A binder for Rpo11, a DNA-directed RNA polymerase subunit from Thermoprotei, faced a mixed chemical problem. The site offered a long stretch of leucines and isoleucines across helices and strands, interspersed with charged side chains and backbone groups that are costly to bury without a partner. All structures and changes in binding described here came from computation, not from laboratory measurement.

Target sequence: MSIDLIPRIKIEKRNDRELIFTLTGDQHGIPNLISKLAIRKPYVSYAAYIVDHPQTSQPRVVIITDGTRDPVDVLIEILIEAKTYAQNLKEAIEKLL

Starting minibinder, 63 residues: SLEERLVGNGFSVPEAREAVRMIRRLSRLMHSLDYLKARLYSRSLGGNSPKAIAGWREARASQ

Structure prediction before any mutation:
């Protein structure tokens, strides 16, 4: 398994309410998926997927909470939720047999 | 193979190939998500107990 197939997280800003990060090596659109799941959470006040320079920069994800949740914990919850959706879809396709 | 089973069940070869491709992409996505989660835990940046994870699911469901 090559290192280019494993995404790496680079945290650009983190405090009690705010998390800004990029993913390098992503080949699945994980930053966009994270932002879409994050904005649906009641304790998330802002979430965005930002590309400053589409041709040269990696996407940046912003998650800002209402102060009741640590944004790193929110990110972990989102990753778990995303895996559940992927597993359910994979199983649905496999059942077409 | 999975492709052969899909063709045997009446799917065209292109449809079967696309289904196999999607399954493989989903498996790789899940692996990447697990790896990212493990990296966040190894950084030990805050409370991420199973109860905290269950708590966010309950809060979401109660809205």

The binder's second helix supplied most of the starting interface, while its first helix met target L96 and L97. Each step was made on the current lead, the highest-ranked design up to then, and compared with it.

## Step 1: L2M

L2M improved predicted binding and was kept. Methionine lay against target L97, as leucine had, and binder L36 gained a contact with target I9. The more flexible side chain may have fitted this end of the target helix better.

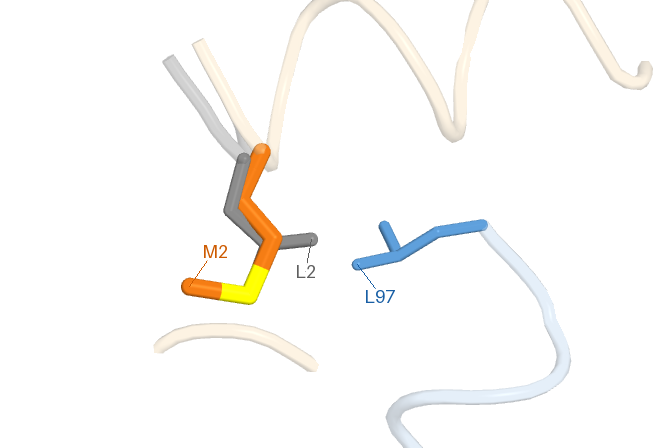
L2M beside target L97, with the old side chain gray, the new one orange and the target blue. Here and below, any dashes link polar atoms that lie close in one sampled model; some don't hold up in repeat predictions, and the text doesn't count them.

## Step 2: G47W

G47W ranked higher and joined the current lead. The loop glycine had grazed target R14, whereas tryptophan found no steady partner. Binder R39 gained contacts with target P7 and R8, and binder L40 with target I9, while binder L45 and S49 lost contacts. Any benefit was probably indirect.

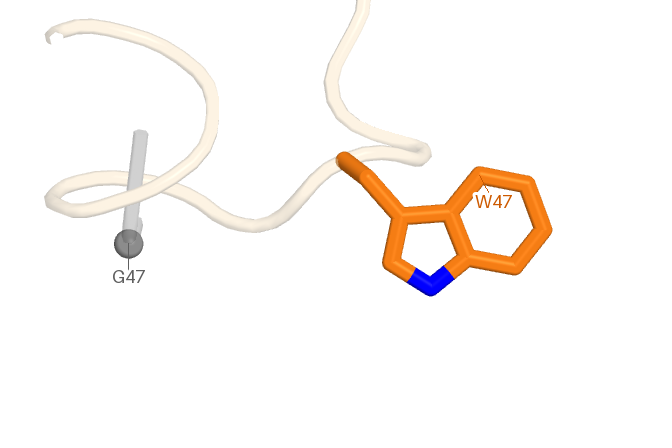
G47W, with the old binder laid onto the new pose and no target residue near enough to draw.

## Step 3: K37M+L40P

K37M+L40P ranked far lower and was dropped. In helix 2, binder K37 had touched target I80, and binder L40 had nestled among target I9, L75 and I76. The variant could not be placed reliably. Proline plausibly disrupted the helix, though the edits were not separated.

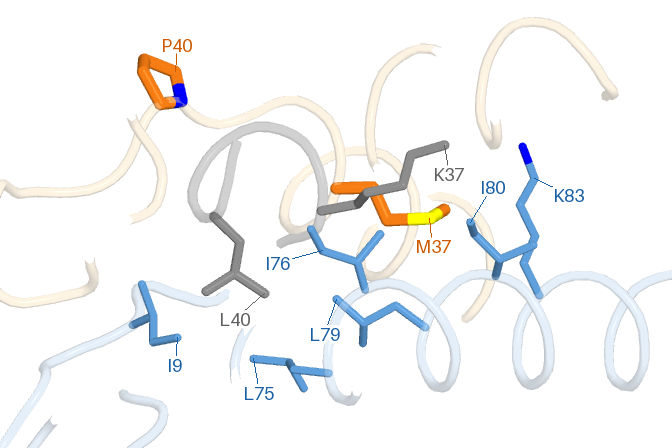
K37M+L40P with target I9, L75, I76 and I80.

## Step 4: R28T

R28T left predicted binding essentially unchanged and was not kept. Threonine hydrogen-bonded to target H28, which arginine had only brushed, but binder R39 lost its bond to the target P7 backbone. The two changes may have cancelled.

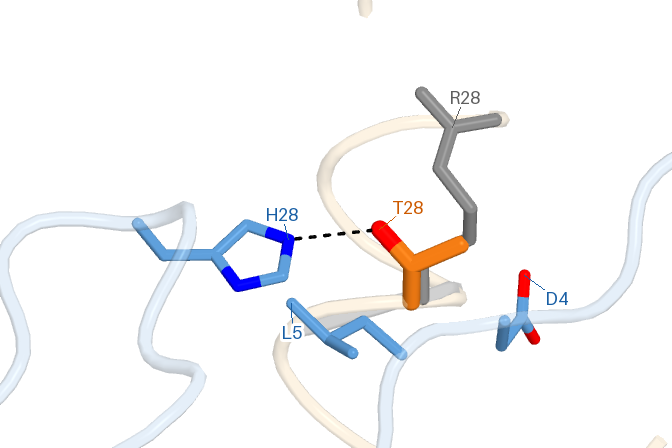
R28T near target D4, L5 and H28.

## Step 5: Y41Q

Y41Q reduced predicted binding, so tyrosine stayed. Glutamine still reached target I76 from helix 2, but probably covered it less well than a ring. Binder R39 also lost target P7 and R8, and binder E58 lost its salt bridge to target K83.

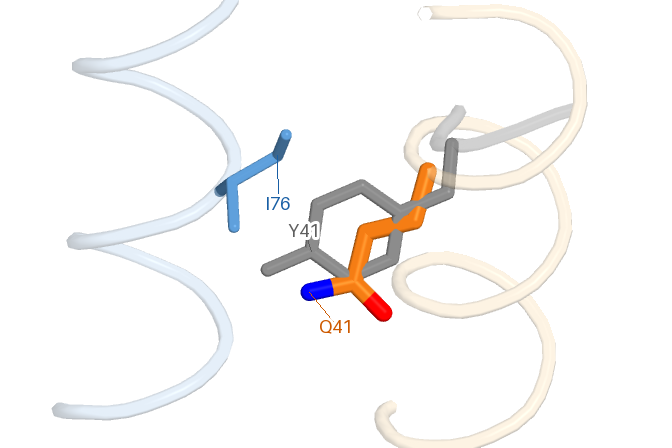
Y41Q beside target I76.

## Step 6: L33K+E58F

With L33K+E58F, the design ranked far lower and was discarded. Binder L33 had sat among target I30, A82 and K83, while binder E58, in helix 3, paired with that lysine. No dependable binding arrangement emerged. Burying a charge at position 33 was a likely cost, but removing the salt bridge could also have mattered.

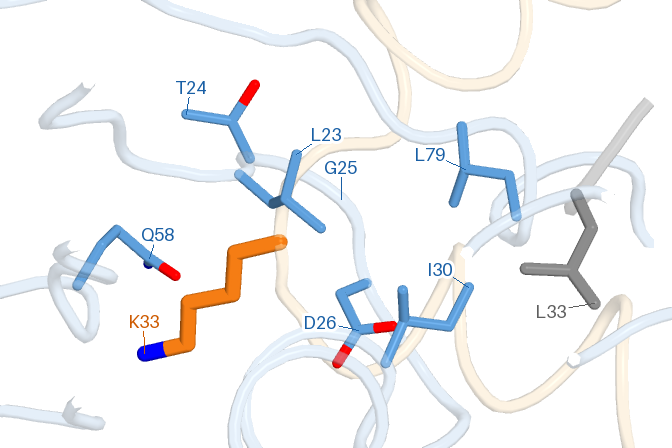
L33K laid onto the earlier design's pose, near target L23, I30 and L79.

## Step 7: L29N

L29N sharply reduced predicted binding and was rejected. This helix 2 leucine had rested against target H28 and I30; with asparagine, the binder's placement became uncertain. The side chains are similar in shape, which suggested that nonpolar character mattered here.

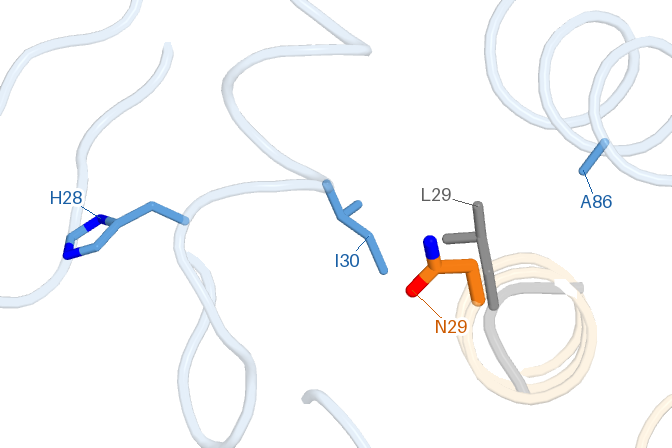
L29N with target H28, I30 and A86.

## Step 8: Y41V

Y41V ranked far lower, leaving the current lead in place. Valine retained contact with target I76 and binder K37 gained target L79, but binder R39 and E58 lost the same partners as in step 5. Since both polar and nonpolar replacements fell short, tyrosine's size or ring seemed important.

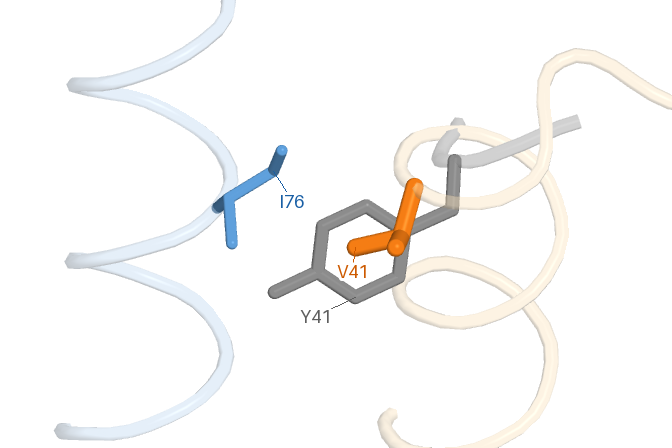
Y41V beside target I76.

## Step 9: R39Q+S44E

Predicted binding improved with R39Q+S44E, and both helix 2 edits were carried forward. Glutamine gave up arginine's contact with target R8, kept the hydrogen bond to the target P7 backbone, and added packing and a backbone bond at target I9. Serine had only skimmed target R14 and V72; glutamate formed a salt bridge with the first and leaned on the second, despite the like charge of target D70 nearby. Either edit could have supplied the gain.

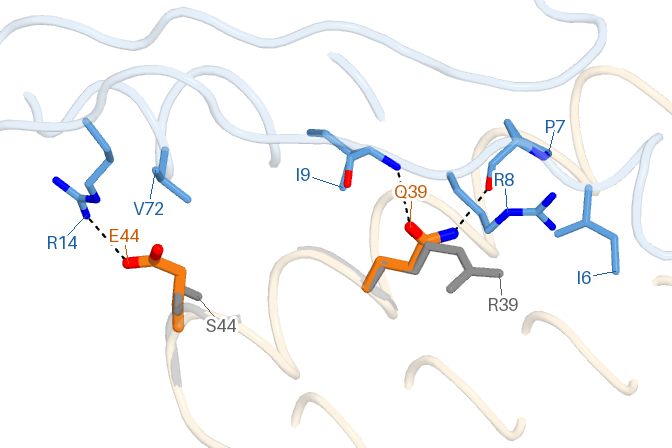
R39Q+S44E with target P7, R8, I9, R14 and V72.

## Step 10: F11L+K37Y

F11L+K37Y ranked lower and was set aside. In the binder's first loop, leucine largely lost phenylalanine's contact with target L96. Tyrosine at position 37 kept target I76 but not I80, and binder E58 lost its salt bridge. Thinner coverage at either site might have been responsible.

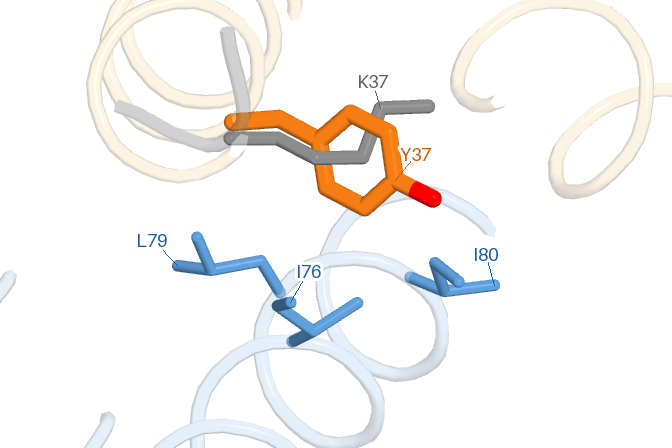
K37Y near target I76, L79 and I80.

## Step 11: L26G

L26G reduced predicted binding and was not adopted. Leucine had covered target A86, L89 and K90, whereas glycine scarcely reached the alanine, and binder I23 lost target E94. Glycine probably left a gap and may have loosened helix 2.

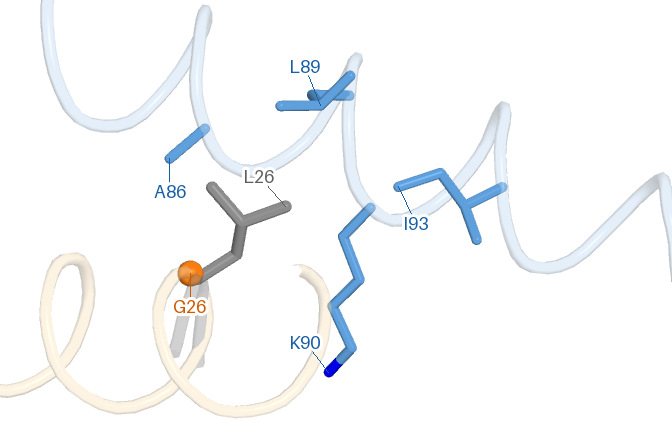
L26G facing target A86, L89, K90 and I93.

## Step 12: L36F+E58K

L36F+E58K ranked far lower, and neither edit was kept. Binder L36 had touched target P7, L23, I30 and L79; phenylalanine lost the proline but added target I9, F21 and I34. Lysine at position 58 replaced the salt bridge to target K83 with a like-charge pairing. Repulsion was a plausible cause, although the ring's share could not be isolated.

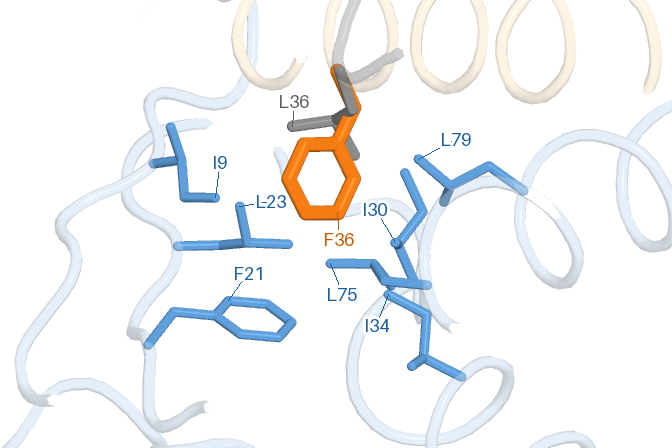
L36F among target I9, F21, L23, I30, I34 and L79.

## Step 13: Y35V+W47P

Y35V+W47P ranked higher and became the current lead. In helix 2, tyrosine's packing against target I6 gave way to light valine contacts with target I6 and P7. Neither loop residue at position 47 held the target steadily. Binder L29 gained target H28, while binder R43 lost a bond to the target I9 backbone. These contacts did not explain the improvement.

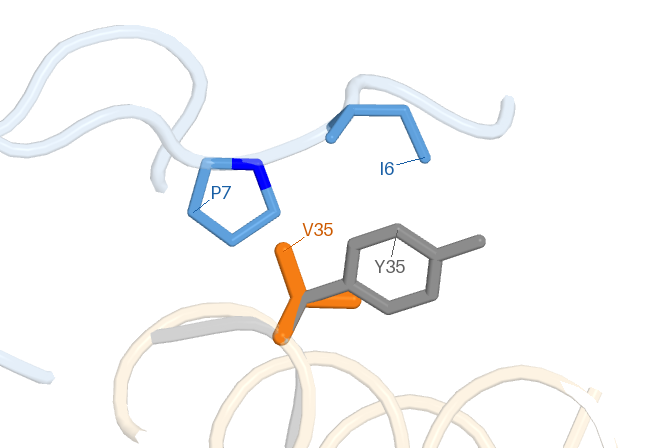
Y35V beside target I6 and P7.

## Step 14: R43W

After R43W, the ranking was about level, and arginine was retained. Both side chains lay against target I11 from helix 2, so the aromatic ring apparently added little to what arginine's aliphatic stem provided.

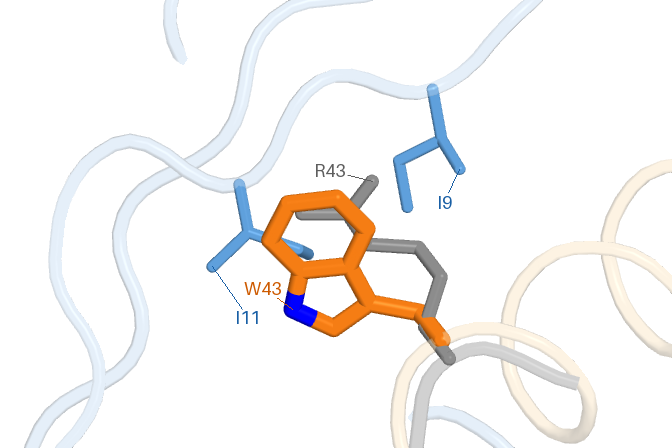
R43W near target I9 and I11.

## Step 15: A19I

A19I improved predicted binding and was carried forward. Alanine, early in helix 2, had made only glancing contact with target I93, while isoleucine reached target L96. Binder R43 also moved from target I11 to I9, bonding to its backbone. The larger side chain probably filled out the hydrophobic patch at the target's C-terminus.

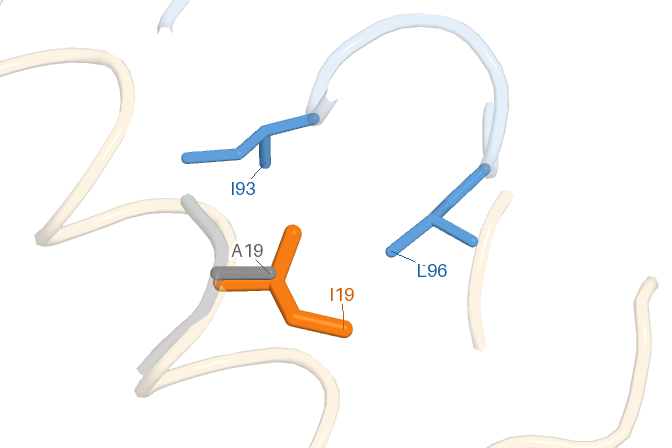
A19I with target I93 and L96.

## Step 16: R5Q+M30I

R5Q+M30I made no clear difference to predicted binding and was left out. Position 5, in helix 1, remained at the fringe of target L97. In helix 2, isoleucine met target K83, A86 and Q87 just as methionine had, consistent with a conservative exchange.

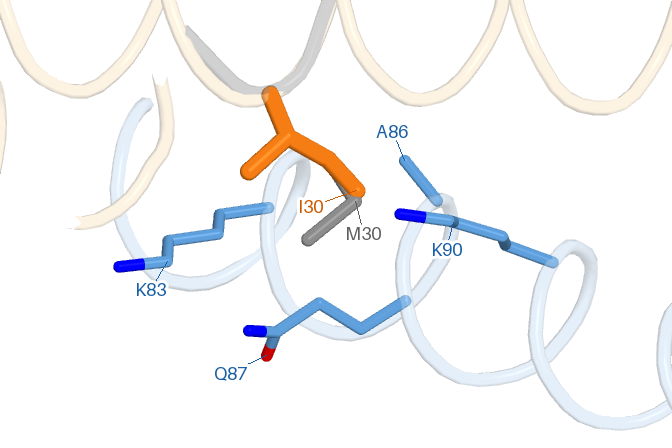
M30I facing target K83, A86, Q87 and K90.

## Step 17: L36W

L36W ranked about the same, so leucine remained. Tryptophan kept leucine's partners and added target R8 and Q27. Binder L33 traded target I30 for L79, binder V35 gained target P7, and binder R43 lost packing against target I9. This tolerance of a large ring argued against bulk alone as the cause in step 12.

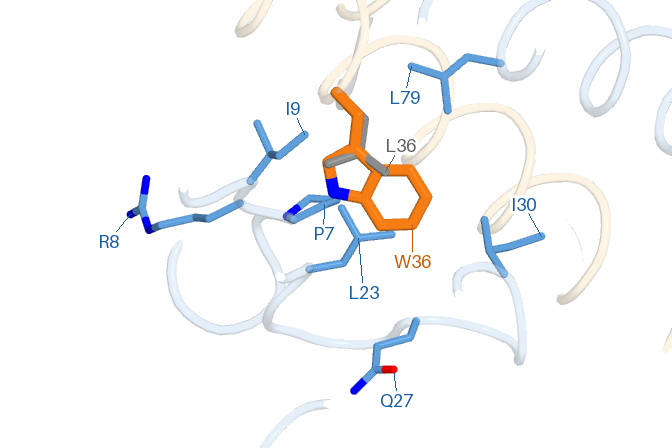
L36W among target P7, R8, L23, Q27, I30 and L79.

## The resulting design

The best design came from step 15 and ranked far higher than the start. It carried L2M+A19I+Y35V+R39Q+S44E+G47P, and its interface was predicted with confidence.

Final sequence: SMEERLVGNGFSVPEAREIVRMIRRLSRLMHSLDVLKAQLYSRELGPNSPKAIAGWREARASQ

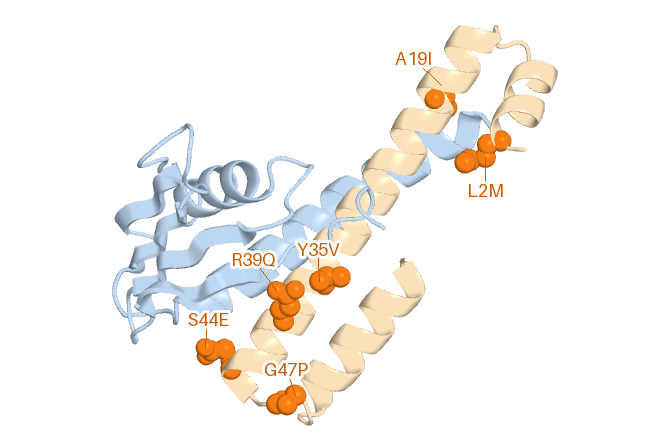
The final complex, with the target pale blue, the binder pale orange and side chains that differ from the start as orange spheres.

## What the target asked of a binder

The predictions favored an unbroken helix with a nonpolar face, formed by binder L26, L29, L33, L36 and L40, against target I30 and the helix running through target L75 to K90. Single edits supported leucine at binder positions 26 and 29 and tyrosine at 41; the evidence at 33 and 40 came from paired edits. Near target L96 and L97, binder isoleucine at 19 and methionine at 2 were preferred.

Around that core, the favored designs had matched polar groups: binder Q39 at the backbone of target P7 and I9, binder E44 opposite target R14, and binder E58 opposite target K83, although none was tested alone. The predictions disfavored glycine at binder position 26, asparagine at 29 and smaller residues at 41, along with variants carrying proline at 40 or lysine at 33 or 58. Tryptophan at 36 or 43 was tolerated but brought no predicted gain.